# Side-chain changes in a minibinder against a CBS domain-containing protein

The target was a CBS domain-containing protein with the sequence: MKTDVIASIMTKNVICVSPKQKLLDVKHIYEKKNFHHHIPVTENDKLVGMISLADFMYGVNGAGPADDNEIYTKKAVEDIMMPHPKYVGPNETIDDIAEKLTKGRYRALPVVEDNKMIGIVTTADVIRYYLNKHK

The starting minibinder had the sequence: MVRELLEMSEDEFAFQLSGDARQIKKEIKELKSKGKMSKTERKFLRSLVKQLRETVDLLKEYRAQQ

Predicted complex (target, then binder):
Amino acid sequence: MKTDVIASIMTKNVICVSPKQKLLDVKHIYEKKNFHHHIPVTENDKLVGMISLADFMYGVNGAGPADDNEIYTKKAVEDIMMPHPKYVGPNETIDDIAEKLTKGRYRALPVVEDNKMIGIVTTADVIRYYLNKHK
Amino acid sequence: MVRELLEMSEDEFAFQLSGDARQIKKEIKELKSKGKMSKTERKFLRSLVKQLRETVDLLKEYRAQQ
């Protein structure tokens, strides 16, 4: 039976930010208790960048979590994001996704269809697929 | 030890980095539990191990700066 693999494994309700947003907004996203640490950067629904927690931590250069550190309002997302991030289309195979994750530095790949971001696929999603495939 | 490091009392950023490391450890254990692995899966596992190391190193660097 042919399955819609991307639709069945991707996360659809992805929190995104825009390039002009301040790092304070990103900080507050990371302070939520759900560990969504790979944040796509979008502009008019188009994928233009990506921020991981590591990118954020390096971008704030050791600043602690107090909101009043001026770095959080002096820097914008576009100042620290990875521009032109790798992504996948809806028809790529799980092995292709795993290979892209293996070669990259992120644990997540945006899913793009018709020039719009429609979801995100993570290393956890790929592992869950591999575990079920051998049944 | 990585477990001891991850369970230390933390500010919010250290807590989030610790959470990343714990998630990667879980993913490594899950992938290893399936038994036989393809070449693609073995490369994927090695990348997860590298990412765990990098995450733990970043946590150590952050703490040293505080």

All structures and binding effects described here were inferred by computation, and none was observed in an experiment.

(1) The first variant changed the binder's Gly19 to Phe and ranked far lower than the starting design. The glycine, in helix 2, had only grazed the target's Phe35, and with phenylalanine the binder could not be placed reliably. There may have been too little room here for an aromatic ring.

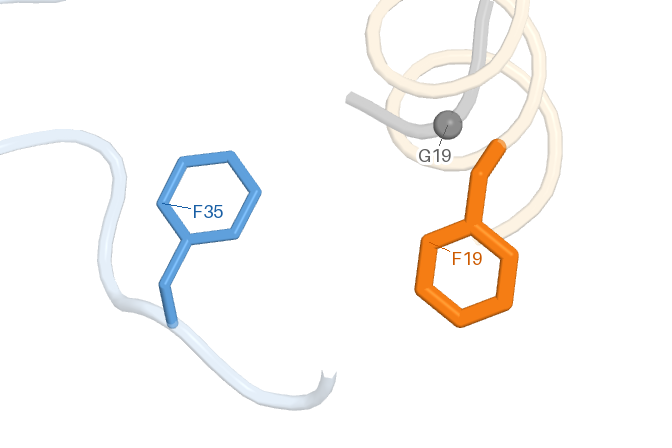
Gly19 to Phe beside the target's Phe35, with the old residue in gray, the new side chain in orange and the target in blue. These views use one predicted model apiece and draw its polar contacts as dashes; the text follows the consensus of the predictions, so the two can differ.

(2) Changing Leu17 to Ser, also in helix 2, gave a much poorer predicted binder. Leucine had rested against the target's Leu53 and Met57, whereas the variant had no dependable binding position. A small polar side chain probably left this hydrophobic patch poorly covered.

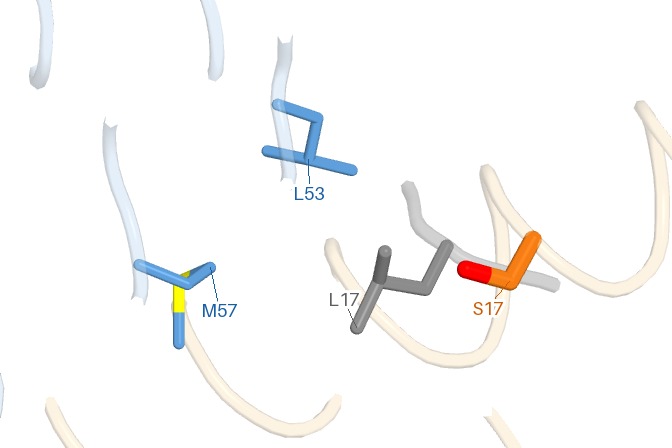
Leu17 to Ser, with the target's Leu53 and Met57.

(3) Leu31 to Tyr in helix 2, together with Glu61 to Asp in helix 3, was computed to be strongly unfavorable. Leucine had brushed the target's Ile127 and Tyr130, and tyrosine settled more firmly against Ile127. The shorter aspartate gave up the glutamate's faint contact with the target's Tyr58. These small differences did not explain the drop, and neither change was tested alone.

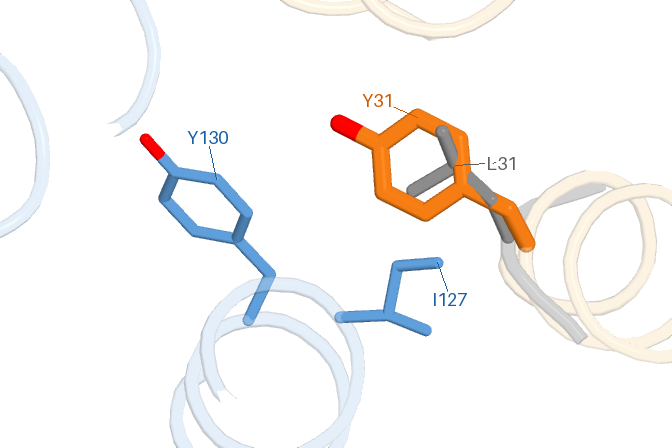
Leu31 to Tyr, with the target's Ile127 and Tyr130.

(4) With Ser47 changed to Gly, the design ranked far lower. Serine had lain against the target's Thr102, and without it the modelled complex was uncertain. Glycine removed that side chain and, being flexible, may also have loosened helix 3.

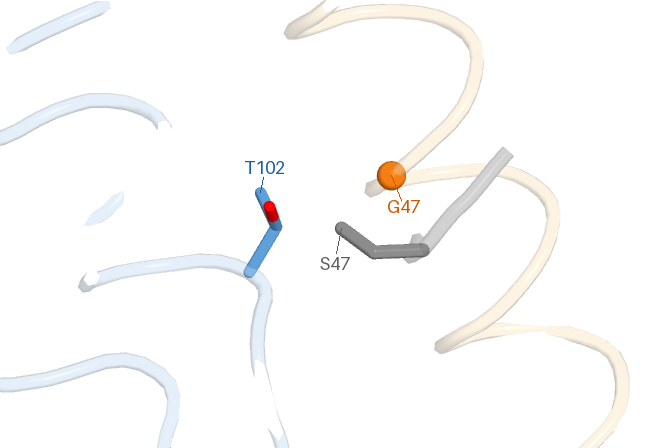
Ser47 to Gly, with the target's Thr102.

(5) Gln16 to Phe was likewise computed to be highly unfavorable. From helix 2, glutamine had hydrogen-bonded to the target's His37 and the backbone of its Tyr30, while lying against Phe35 and His37. The variant yielded no trustworthy complex. A phenyl ring cannot replace those hydrogen bonds, which suggests that the site needed a polar group despite its aromatic surroundings.

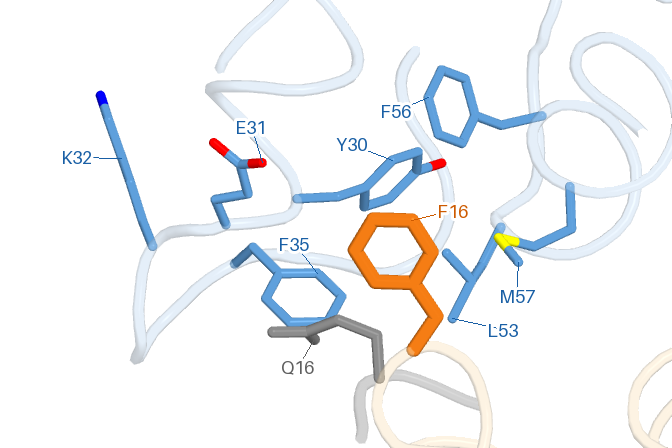
Gln16 to Phe, with target residues including Tyr30, Phe35 and Leu53.

(6) The variant carrying Leu48 to Arg was a far poorer predicted binder. Leucine, in helix 3, had been in contact with the target's Thr123, but with arginine the binder's position was unresolved. A long, charged side chain was probably hard to accommodate where a compact hydrophobic one had fitted.

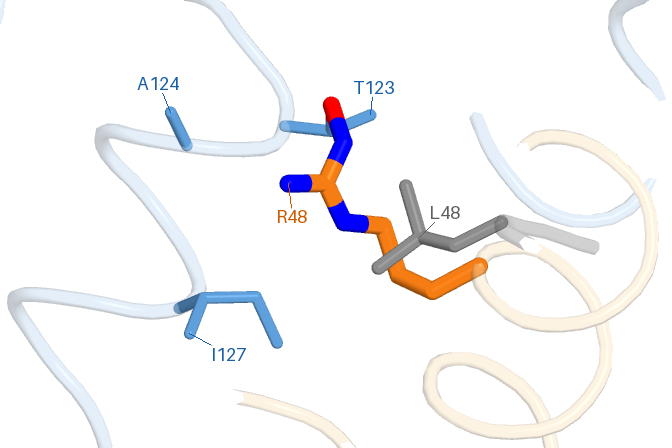
Leu48 to Arg, with the target's Thr123, Ala124 and Ile127.

(7) Combining Glu12 to Asp in helix 2 with Glu41 to Ala in helix 3 made the design rank lower. Glu12 had lain against the target's Glu31, and aspartate put its negative charge close to that same acidic residue. Alanine lost the contact Glu41 had made with the target's Tyr130, although the binder's Phe44 gained one with the target's Thr102. Charge repulsion, the lost contact or both could have been responsible.

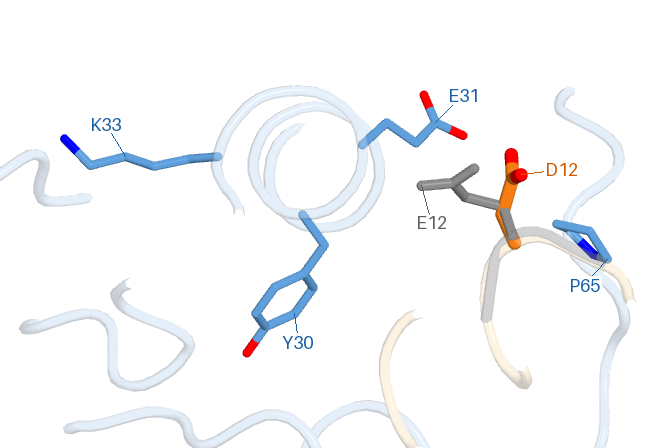
Glu12 to Asp, with the target's Tyr30, Glu31, Lys33 and Pro65.

(8) Changing Tyr62 to Ala, near the end of helix 3, was computed to be very unfavorable. Tyrosine had leaned on the target's Met57, and the alanine variant could not be positioned with confidence. A methyl group presumably could not supply the broad surface that an aromatic ring offers to methionine.

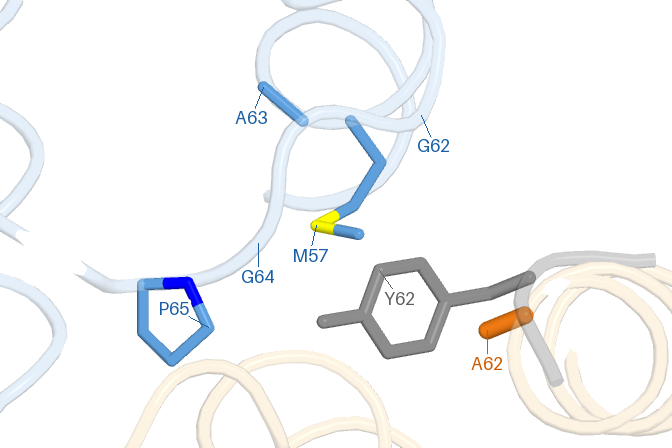
Tyr62 to Ala, laid onto the earlier design's pose, with the target's Met57 and its loop from Gly62 to Pro65.

(9) Ile24 to Leu, in helix 2, ranked far lower. Isoleucine had sat against the target's Arg107, and the variant had no reliable binding arrangement. The two side chains are alike in size and hydrophobicity but branch at different carbons, so shape may have mattered, though the contacts did not account for so large an effect.

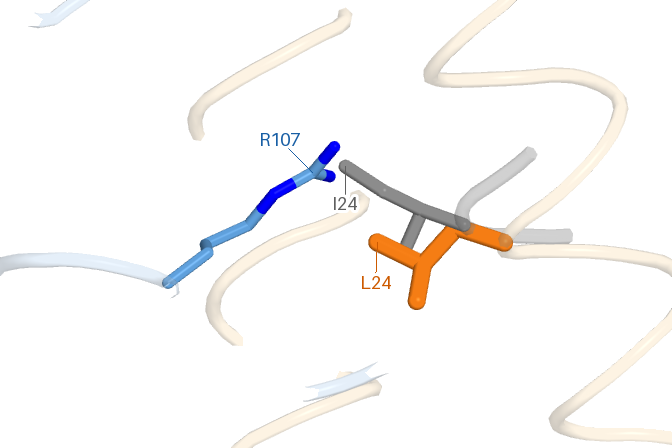
Ile24 to Leu, with the target's Arg107.

(10) Leu48 to Gly produced a poorer predicted binder, though the drop was smaller than with arginine. The firm contact with the target's Thr123 dwindled to glancing ones with Thr123 and Ile127, and the binder sat differently on the target. Taken together, the two variants suggested that this position needed moderate hydrophobic bulk.

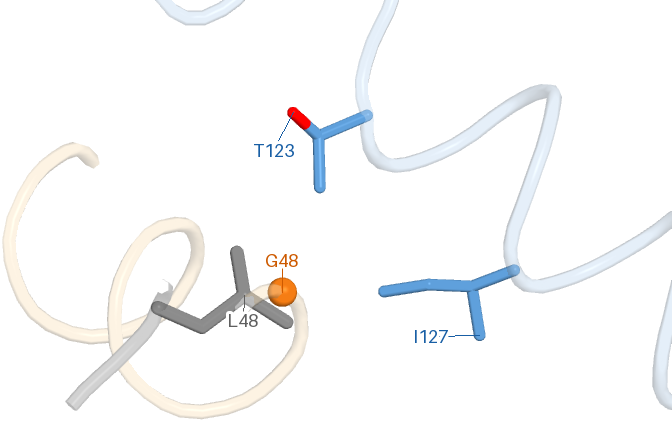
Leu48 to Gly, with the target's Thr123 and Ile127.

(11) Reversing a charge in helix 2, Glu30 to Lys, was computed to be strongly unfavorable. Both side chains only skimmed the target's Ile127 and Leu131. Elsewhere, the binder's Gln16 lost its close packing with the target's His37. The local contacts offered no explanation, and the effect may have been indirect.

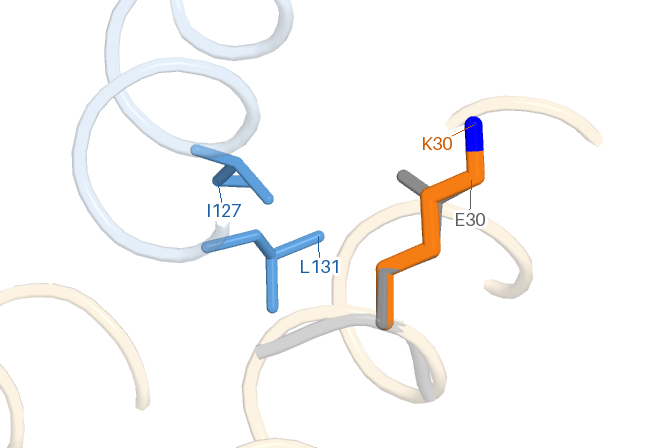
Glu30 to Lys, with the target's Ile127 and Leu131.

(12) A variant with Ser47 to His and Gln51 to Arg, both in helix 3, ranked much lower. Serine had met the target's Thr102 and glutamine its Arg107, but the new complex was too uncertain to interpret. Histidine may have crowded Thr102, or the added arginine may have been repelled by Arg107; the variant could not separate these possibilities.

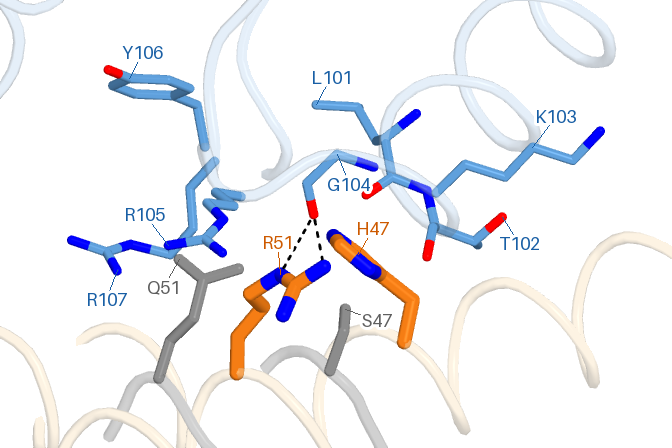
Ser47 to His and Gln51 to Arg, with the target's segment from Leu101 to Arg107.

(13) Tyr62 to Glu gave a much poorer predicted binder. Glutamate still reached the target's Met57, and the binder's Leu31 gained a contact with the target's Tyr130. However, the binder's Asp11 parted from the target's Pro65, and its Phe13 from the target's Lys27 and Gly64. Together with the alanine result, this suggested that tyrosine helped seat this whole end of the interface, and that merely touching Met57 was insufficient.

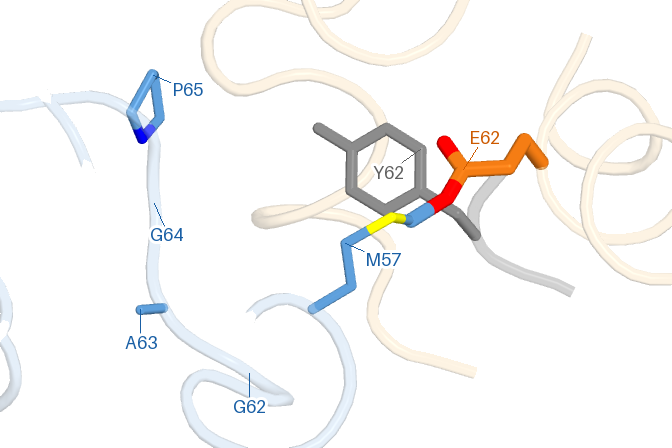
Tyr62 to Glu, with the target's Met57 and its loop from Gly62 to Pro65.

(14) Changing Glu41 to Gln ranked higher, and this variant replaced the starting sequence as the best design so far. Glutamine kept the contact with the target's Tyr130, while the binder's Lys34 lost a hydrogen bond to the target's His134. The contacts alone did not explain the gain. A neutral amide may have suited the aromatic neighbor better than a carboxylate, while preserving the reach that alanine had lacked.

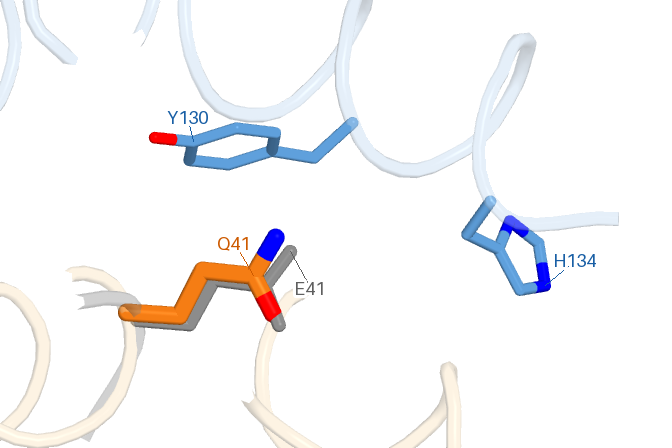
Glu41 to Gln, with the target's Tyr130 and His134.

(15) Asp20 to Glu and Gln51 to His, added to the Gln41 design, were together computed to be favorable, and both were carried forward in the best design so far. In helix 2, glutamate retained the aspartate's hydrogen bond and packing with the target's His37 and its salt bridge to Arg107, and now also lay along Arg107. Histidine kept the glutamine's contact with Arg107 and added the target's Tyr106. The longer acid and the flat ring plausibly enclosed this arginine more fully, but neither could be credited separately.

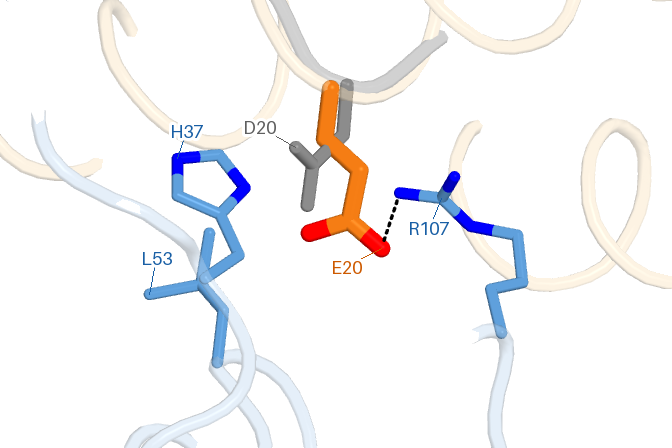
Asp20 to Glu, with the target's His37, Leu53 and Arg107.

(16) Gln65 to Lys, at the end of helix 3, ranked about level with the best design so far and was not kept. Glutamine had grazed the target's Gly62, and lysine made similarly light contact with Gly62 and Asn61. This peripheral position probably contributed little with either side chain.

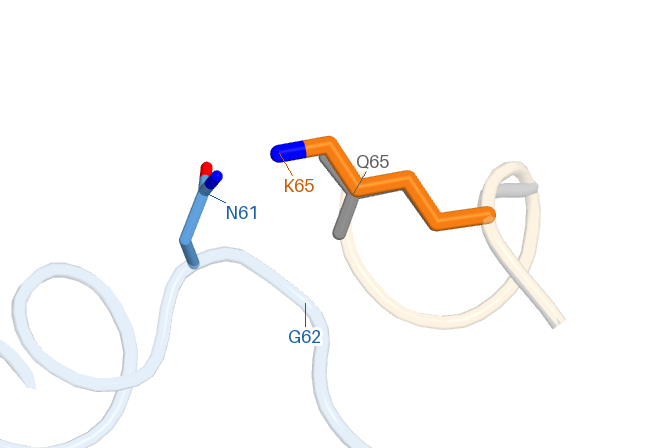
Gln65 to Lys, with the target's Asn61 and Gly62.

(17) Pairing Asp11 to Phe with Glu30 to Tyr gave a far poorer predicted binder than the best design so far. Asp11, in the loop before helix 2, had rested on the target's Pro65, while Glu30 had skimmed its Ile127 and Leu131. Although those partners are nonpolar, the variant with two new rings had no credible placement. The earlier lysine result made the loss of Glu30 a plausible cause, but Phe11 could also have contributed.

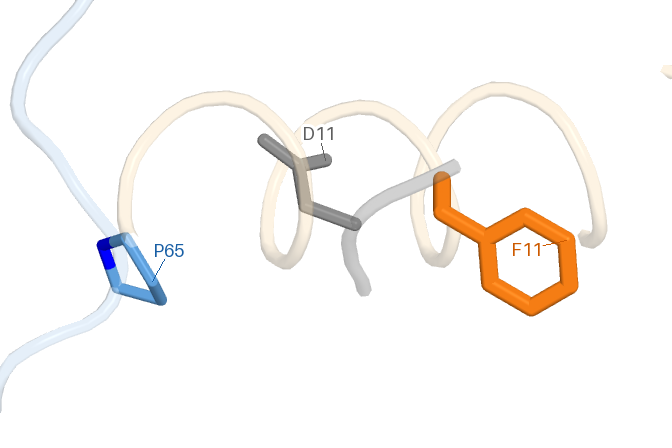
Asp11 to Phe, with the target's Pro65.

(18) Gln41 to Tyr with Tyr62 to His ranked far below the best design so far. The original side chains had met the target's Tyr130 and Met57, respectively, and the variant's binding position was indeterminate. A smaller, more polar ring at position 62 may have fallen short, as alanine and glutamate had, although crowding by Tyr41 could not be excluded.

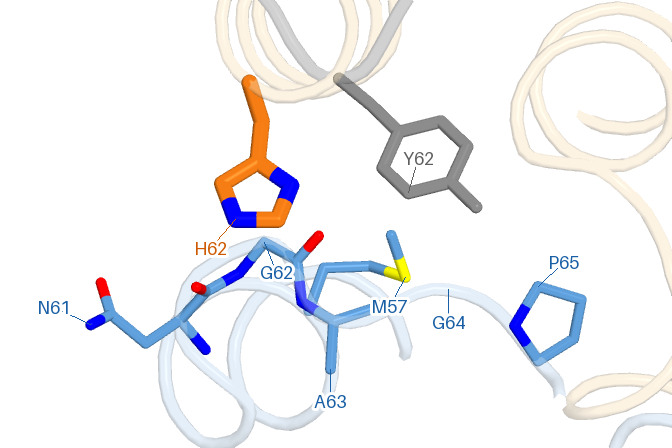
Tyr62 to His, laid onto the earlier design's pose, with the target's Met57 and its segment from Asn61 to Pro65.

The best design overall was variant 15, carrying Asp20 to Glu, Glu41 to Gln and Gln51 to His. It ranked far higher than the starting design, and its interface was predicted with confidence. Its sequence was: MVRELLEMSEDEFAFQLSGEARQIKKEIKELKSKGKMSKTQRKFLRSLVKHLRETVDLLKEYRAQQ

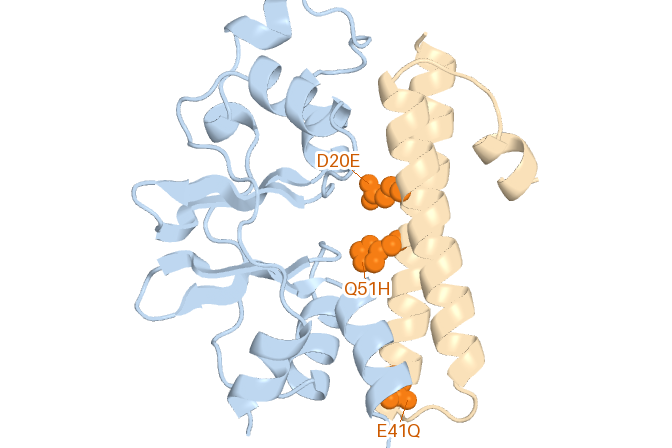
The final complex, with the target in pale blue, the binder in pale orange and the side chains that differ from the start as orange spheres.

Against this target, the predictions favored hydrophobic contacts on either side of a polar center. On one side, the binder's Leu17 met the target's Leu53, and its Phe13, Leu58 and Tyr62 gathered around the target's Met57. On the other, the binder's Phe44 and Leu48 covered the surface around the target's Thr123, with small Ser47 against Thr102 and neutral Gln41 against Tyr130. Phe13, Phe44 and Leu58 were never varied, so their importance was inferred from contacts alone.

At the center, the predictions favored a hydrogen-bonding side chain at binder position 16 for the target's Tyr30 backbone and His37. The target's Arg107 was surrounded by salt bridges from the binder's Glu20 and Glu27 and by packing from Ile24 and His51, with Glu20 and His51 supported only as a pair.

The predictions argued against bulk at binder position 19, a phenyl ring at 16, serine at 17, glycine at 47 or 48, arginine at 48 and replacement of Tyr62 by smaller or charged residues. They also favored keeping Ile24 and Glu30, showing that neither a conservative change nor a lightly contacting position could be assumed harmless.